The target is a DUF2591 domain-containing protein, and the chain modelled here may be one domain of it: MTKIKTSELTGKALDWAVAVALGHEVKVRGWQDITDTLDPVEDAEMIAFHRERKTVRVSARQLPGSGMWPNPKYSTDWAQGGPIIEREEIGFFQKKDEGYCQAAKPGAEFVRRGPTPLIAAMRCFVASKLGDEVDVPEELL
The binder is a nanobody, a single antibody domain of 115 residues, and its starting sequence is: QVQLQESGGGLVQPGGSLRLSCAASGSKVSKMYVGWYRQPPGKQREWVATINSGGGIDYADSVKGRFAISRDNAKNTVYLQMNDLKPEDTAVYYCNADYFLLESWGQGTQVTVSS

Here is the predicted structure of the unmutated complex.
Amino acid sequence: MTKIKTSELTGKALDWAVAVALGHEVKVRGWQDITDTLDPVEDAEMIAFHRERKTVRVSARQLPGSGMWPNPKYSTDWAQGGPIIEREEIGFFQKKDEGYCQAAKPGAEFVRRGPTPLIAAMRCFVASKLGDEVDVPEELL
Amino acid sequence: QVQLQESGGGLVQPGGSLRLSCAASGSKVSKMYVGWYRQPPGKQREWVATINSGGGIDYADSVKGRFAISRDNAKNTVYLQMNDLKPEDTAVYYCNADYFLLESWGQGTQVTVSS
């Protein structure tokens, strides 16, 4: 685990932090876990594929026992991030000529910037729930 | 690598039924964990049902007894039979497959339950 400023979170690390802030169960699944899910003889090519790429993904589930571990995409998929923006009353504006977006909760609280409205808003949400720094798995950096 | 295509959505009255299909290509559904999720208007996507690679099945409490997930390996397709539909079941329904750390989502199919 590595401590990262919420103002700097992006990609998989940001999506991890959002899932944590939502109270979801989270884990990292990677190529080193393949032997638990693949036959080492029958699936040798798939194992080699993942090992070569060092496949790593965030896995998060809303309910324990669902049997599914979807990969959250809150910071890049409006269908996933938009409901958070609405529920949390996060406002944002875009300054495309200056290359950033800014997001905040009511009263100009937890102000965060990012290259897109979703990134700025998800940083804002994470800051509001987890503070200015969060611990993230080093595999996600 | 694995592609998923949902179908079977539509408009239905309360108490009605629909069967959703999730057709997979690129690998066998028998090797996958396949789940159905739904996203009601303005809400977060929520889990509905799962069929694992070994054939084990689980449901969310809100649909247990009304919905049935099944798999047809010959057609490489997973189904969600939805019975006794209610207005709160209105959502875009997505299938999700986990195939050896490769995740796929379908594009979704709309289900609307309205009188």

Every structure and every binding effect described here is computed by a model, and none of it is an experimental result. Binder residues are numbered sequentially along the chain, not by an antibody scheme.

The site on the target mixes charge with greasy surface. Arginines R29 and R57 lie on strands, and R87 on a helix. The acidic residues D39, E42 and D43 sit in loops. Between them are hydrophobic side chains, with L38, M68, W69 and P70 in loops and M46 and I47 on a helix. In the starting model, the binder's CDR3 does most of the work: D98 forms salt bridges with the target's R29 and R57, while Y99, F100, L101 and L102 lie against its hydrophobic and strand residues. K31 in CDR1 pairs with the target's D43, and framework residues Y37, Q39 and W47 add contacts at the edge.

The first mutant carries two CDR3 edits, N96I and E103D. In the starting design, N96 rests on the target's M68, while E103 lies against P70 and N71 and its side chain hydrogen-bonds to the backbone of N71. The predicted effect of the pair is positive, and this mutant becomes the running best. I96 now covers P70 as well as M68, and D103 keeps its hydrogen bond while gaining a salt bridge with the target's R57. A hydrophobic side chain probably suits M68 and P70 better than a polar one, but the two edits are not separated, so neither can claim the gain.

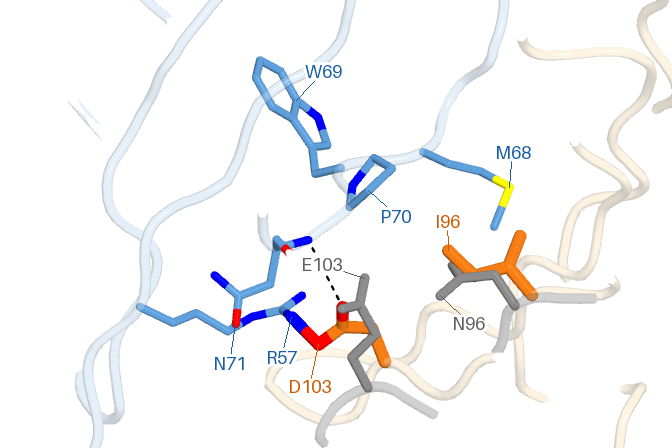
Close-up of N96I and E103D, with the old side chains in gray, the new ones in orange, and the target's R57, M68, W69, P70 and N71 in blue. Each close-up shows one of several predicted models, with close polar atoms joined by dashes; the discussion ignores those that don't recur across predictions.

The next mutant has a single edit in CDR2, S53T. S53 has no lasting contact with the target in the running best. Computed binding stays level, and the edit is not carried forward. T53 finds no lasting contact either, so an extra methyl group here likely has nothing to act on.

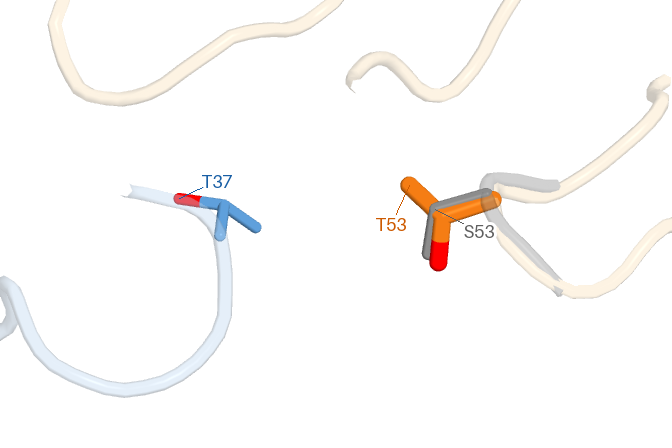
Close-up of S53T in CDR2, with the target's T37.

A double mutant, A97P and D98S, alters the middle of CDR3. A97 has no stable target contact, but D98 forms salt bridges with the target's R29 and R57, touches M68 and hydrogen-bonds through its side chain to the backbone of W69. The modelled interaction gets much weaker, and the running best stands. The model cannot place this mutant's interface reliably, so no new contacts can be described. Serine has no charge to offer the two arginines, which is a likely part of the loss, although the proline may contribute too.

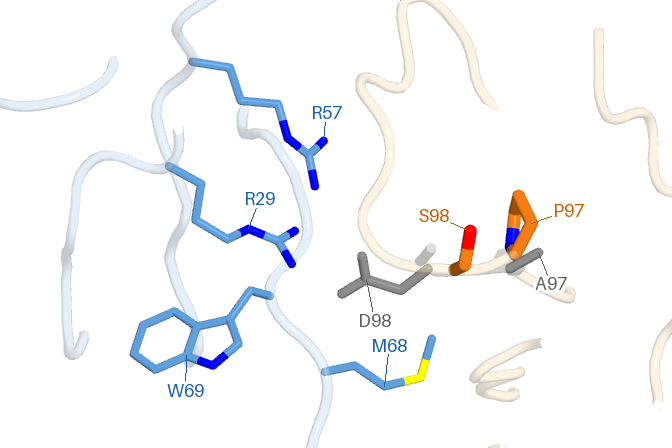
Close-up of A97P and D98S, with the mutant laid onto the earlier design's pose near the target's R29, R57, M68 and W69.

In CDR1, the edit Y33F removes one hydroxyl group from a residue that rests on the target's G67 and M68. It is expected to reduce affinity sharply, and the running best is unchanged. F33 makes only slight contact with the same two residues, and the binder's Q44 loses a hydrogen bond to the backbone of the target's Q80. Keeping the aromatic ring is evidently not enough in the model, so the polar end of tyrosine probably matters, though no hydrogen bond from it is seen.

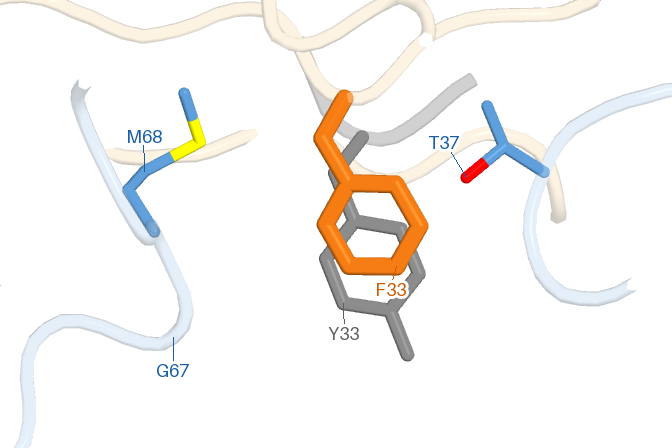
Close-up of Y33F in CDR1, with the target's T37, G67 and M68.

Another double mutant joins T50V in CDR2 to L102T in CDR3. T50 touches the target's M68 and hydrogen-bonds through its side chain to the backbone of S66; L102 lies against M46. Computed binding is essentially unmoved, so the running best remains as it was. V50 keeps M68 but loses the hydrogen bond, and T102 makes only faint contact with H50 and R57. Meanwhile F100 picks up M46 and L101 picks up W31, which may offset what is lost.

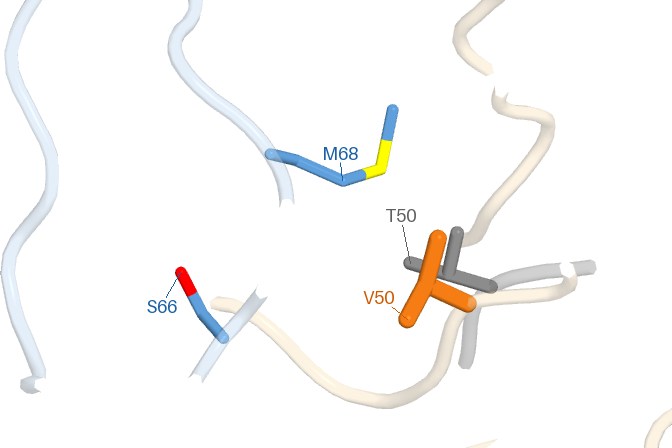
Close-up of T50V in CDR2, with the target's S66 and M68.

T50V appears again in the following mutant, this time with Y99M. In the running best, Y99 lies against the target's L38 and M46 and its side chain hydrogen-bonds to D43. The predicted effect is strongly negative, and neither edit is kept. M99 only grazes T37 and L38, and the bond to D43 is gone, while V50 still touches M68. Since T50V was tolerated in its earlier pairing, suspicion falls on Y99M: methionine is hydrophobic but lacks the hydroxyl that tyrosine can use for hydrogen bonding. The pair does not prove it.

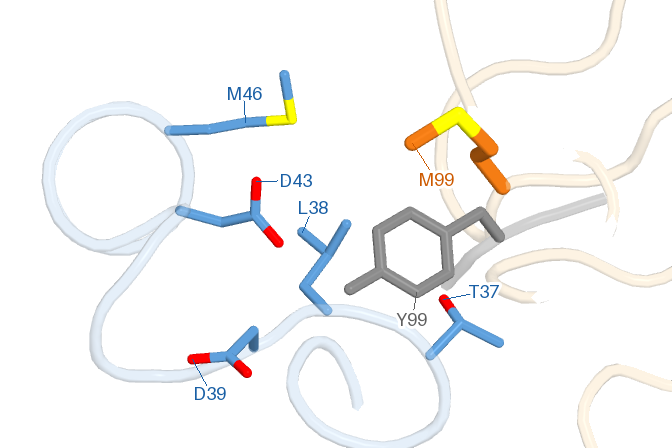
Close-up of Y99M in CDR3, with the target's T37, L38, D39, D43 and M46.

The next pair, F100I and L101D, falls at the tip of CDR3. F100 sits against the target's D33, I34 and L38, and its backbone hydrogen-bonds to R29 and R57. L101 is wedged among R29, G30, H50, T55 and R57. The modelled interaction becomes far weaker, and the running best holds its place. I100 touches only L38, D101 reaches I34 and R57 without a salt bridge, and D98 loses its salt bridge with R29. The likeliest reason is the loss of hydrophobic and aromatic surface at the two positions together.

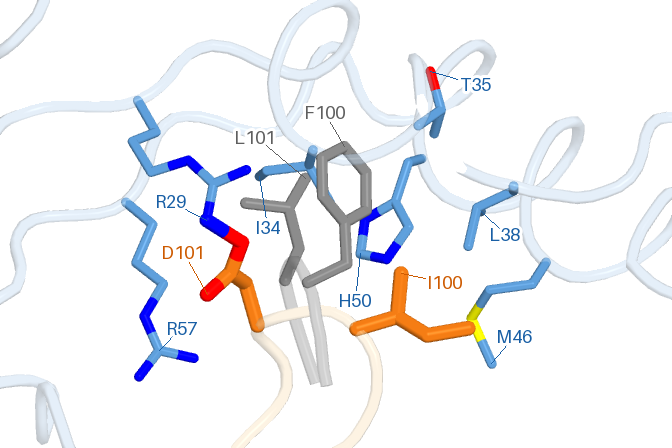
Close-up of F100I and L101D, with the target's R29, I34, T35, L38, M46, H50 and R57.

A further double mutant, D98E and L101Q, lengthens the acid and makes the leucine polar. D98 still has its salt bridges with the target's R29 and R57, and L101 its broad set of contacts around R29 and T55. The pair is expected to reduce affinity greatly, and it is set aside. E98 touches M68 and W69 and bonds to the backbone of W69, but no longer forms a salt bridge. Q101 reaches R29 and I34, with a side-chain hydrogen bond to the backbone of I34. A negative charge at 98 seems to need the right length as well, though L101Q may share the blame.

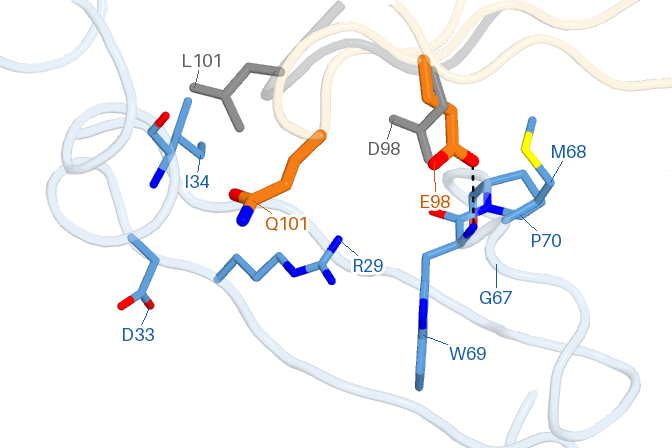
Close-up of D98E and L101Q, with the old binder laid onto the new pose near the target's R29, D33, I34, G67, M68, W69 and P70.

V34L enlarges a CDR1 side chain that barely meets the target's M68. Computed binding goes down, and the running best stays in place. L34 touches M68 just as faintly. F100 trades D33 for M46, and Q44 loses its hydrogen bond to the backbone of Q80. These small shifts do not clearly explain the drop.

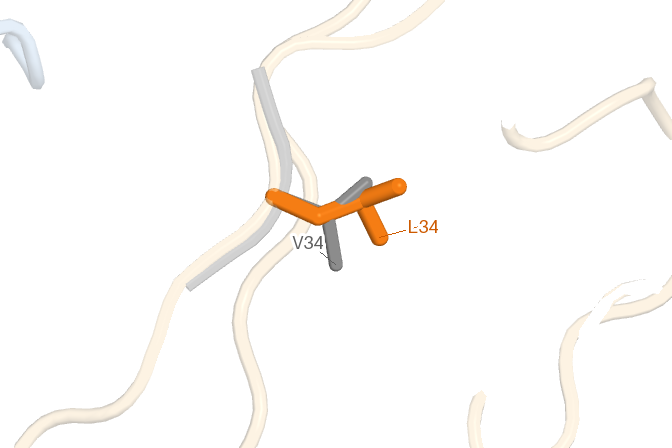
Close-up of V34L in CDR1, where no target residue lies close enough to be drawn.

F100Y adds a hydroxyl to the aromatic residue at the tip of CDR3, which in the running best touches the target's D33, I34 and L38 and hydrogen-bonds through its backbone to R29 and R57. The edit is expected to enhance affinity, and it is carried forward in a new running best. Y100 lies against W31, L38, M46, I47 and H50, and its side chain hydrogen-bonds to the backbone of W31; its own backbone keeps the bond to R29 but not the one to R57. Tyrosine probably suits this spot because it adds a polar contact while remaining aromatic.

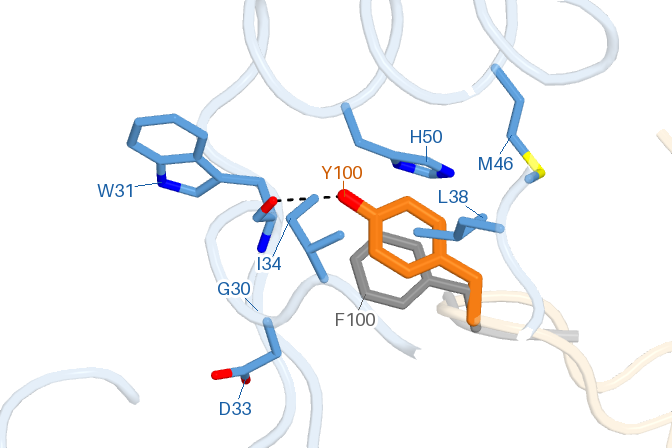
Close-up of F100Y, with the target's G30, W31, D33, I34, L38, M46 and H50.

Two neighbouring edits, L102M and D103F, make up the next mutant. L102 rests on the target's M46, while D103 lies against P70 and N71 and hydrogen-bonds through its side chain to the backbone of N71. The predicted effect is severely negative, so the running best is retained. No trustworthy interface emerges from the model, which leaves the new contacts unknown. Phenylalanine cannot supply the acid's charge or its hydrogen bond, a plausible cause, but L102M is not excluded.

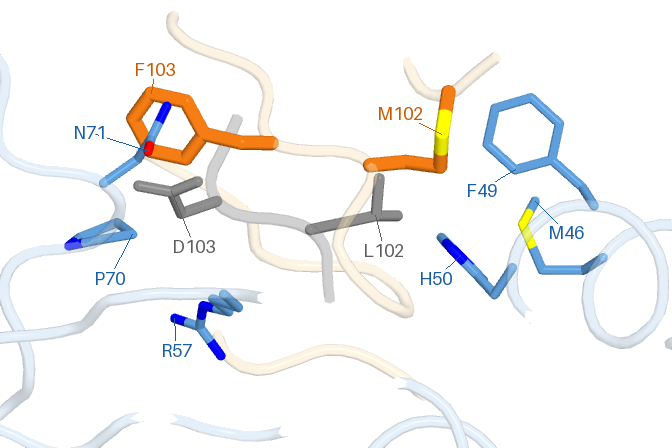
Close-up of L102M and D103F, with the target's M46, F49, H50, R57, P70 and N71.

L102E, tested alone, puts an acid where leucine rests on the target's M46. Computed binding holds steady, and the edit is not adopted. E102 keeps M46 and gains a hydrogen bond to H50, while D103 loses its contact with P70. The new polar contact may simply balance the lost hydrophobic one.

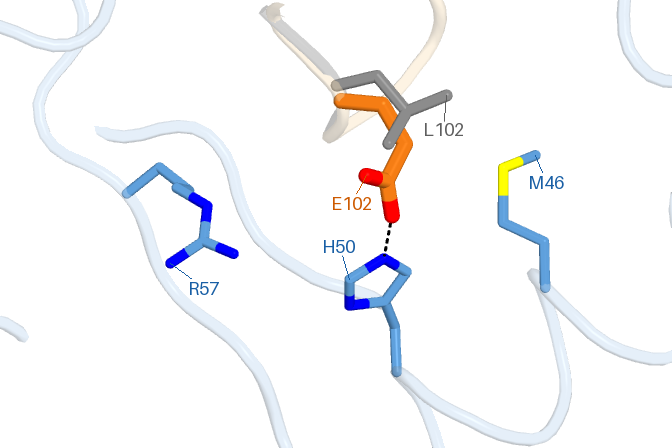
Close-up of L102E, with the target's M46, H50 and R57.

Y33S returns to the CDR1 tyrosine that covers the target's G67 and M68, replacing it with a much smaller residue. The modelled interaction gets weaker, and Y33 stays in the running best. S33 hardly meets G67 or M68, and Y100 shifts, gaining R29 and D33 but giving up W31 and L38. Serine has a hydroxyl but no ring, so the position probably needs tyrosine's size and polarity together.

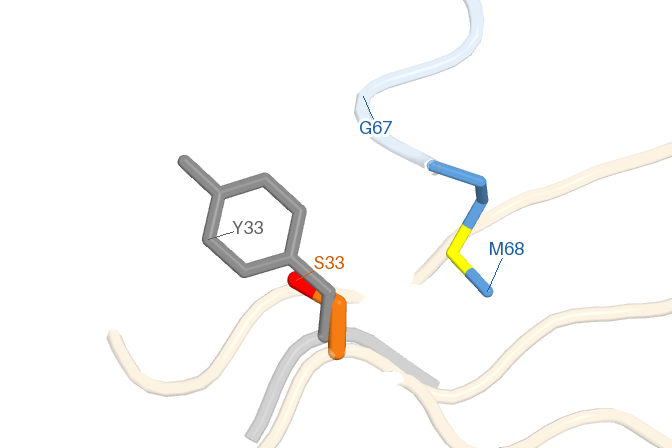
Close-up of Y33S in CDR1, with the target's G67 and M68.

A triple mutant combines D58E in CDR2 with L102E and D103E in CDR3. D58 scarcely touches the target's G65, L102 rests on M46, and D103 lies against P70 and N71 with its hydrogen bond to the backbone of N71. The predicted effect is positive, and all three edits pass into the running best. E102 keeps M46 and bonds to H50; E103 keeps its earlier contacts and adds a salt bridge with R57; E58 makes only faint contact with G65 and S66. L102E alone changed nothing measurable in the model, so the gain presumably needs D58E, D103E or the combination, with the R57 salt bridge a reasonable candidate.

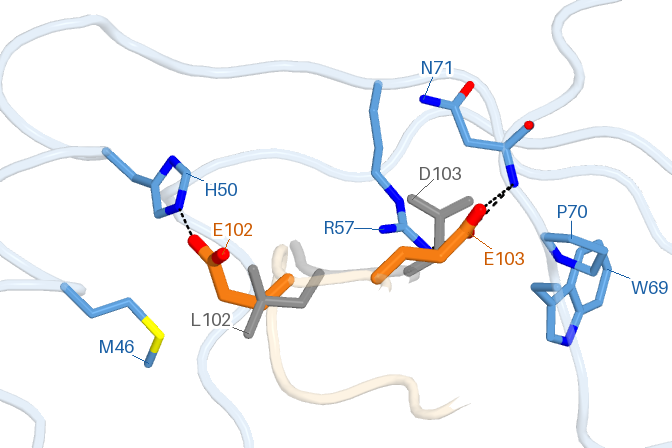
Close-up of L102E and D103E, with the target's M46, H50, R57, W69, P70 and N71.

S53H places a larger, aromatic side chain at a CDR2 position that only brushes the target's T37. Computed binding shows no real change, and S53 is kept. H53 does settle against T37, and Q44 gains a contact with P83, yet such contacts at the margin seem to add little.

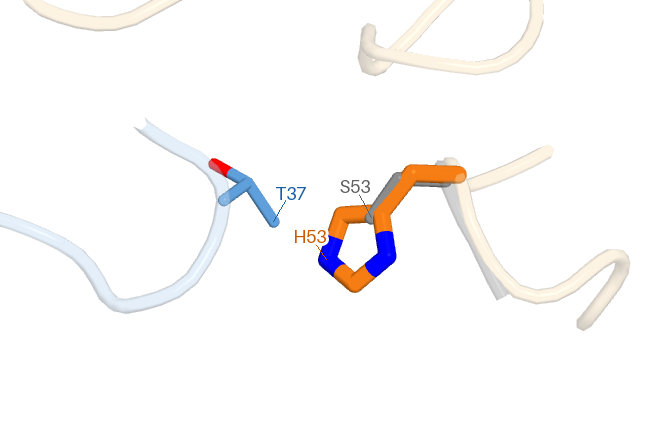
Close-up of S53H in CDR2, with the target's T37.

The last mutant pairs D98W with Y100N. D98 forms salt bridges with the target's R29 and R57, and Y100 touches W31, I34, L38, M46, I47 and H50 while bonding to the backbone of W31. The modelled interaction is drastically weaker, and the running best is untouched. The interface cannot be modelled dependably. Tryptophan lacks the acid's charge and asparagine lacks the aromatic ring, so either edit could be responsible.

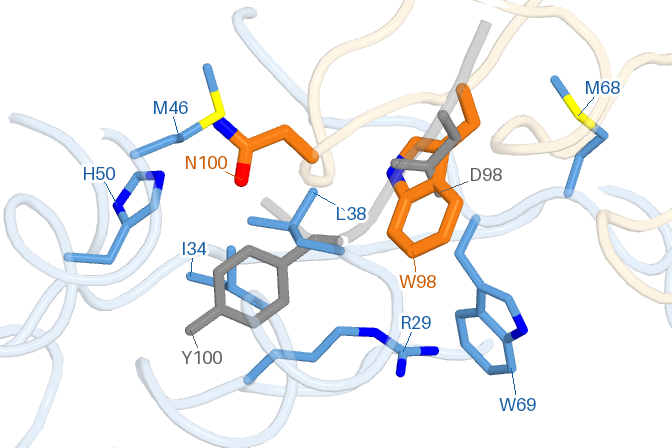
Close-up of D98W and Y100N, with the target's R29, I34, L38, M46, H50, M68 and W69.

The overall best is therefore the triple mutant, which differs from the start by D58E, N96I, F100Y and L102E, with position 103 back to its original glutamate. Its computed binding is far above that of the starting design. Its sequence is: QVQLQESGGGLVQPGGSLRLSCAASGSKVSKMYVGWYRQPPGKQREWVATINSGGGIEYADSVKGRFAISRDNAKNTVYLQMNDLKPEDTAVYYCIADYYLEESWGQGTQVTVSS

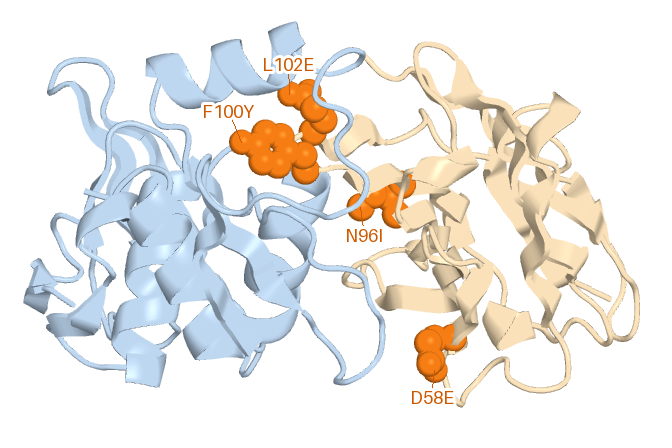
The whole final complex, with the target in pale blue, the binder in pale orange, and the side chains that differ from the start as orange spheres.

Taken together, the predictions favor a binder that answers this target's arginines with acids and its hydrophobic patch with aromatic and greasy side chains. Position 98 appears to want aspartate, facing R29 and R57: serine, glutamate and tryptophan all come with large predicted losses, though always beside a second edit. Position 103 favors an acid that can reach R57 and the backbone of N71. Both aspartate and glutamate occur in improved designs, whereas phenylalanine occurs in a much weaker one.

Position 100 is best served by tyrosine, the one substitution there tested by itself. Position 99 probably also needs tyrosine, for L38, M46 and D43, and position 101 a leucine, but the evidence for both comes from paired edits. Position 33 calls for a whole tyrosine against G67 and M68, since neither the ring alone nor a small hydroxyl residue suffices. Isoleucine at 96 suits M68, with its own share of the gain unresolved.

Other positions are more forgiving. Position 102 accepts leucine or glutamate, position 53 is indifferent to the changes tried, and T50V looks tolerable in one pairing. Valine at 34 is better left alone. What to avoid, on these predictions, is removing the acid at 98 or 103, giving up aromatic surface at 100, or trading the leucine at 101 for a polar or charged residue.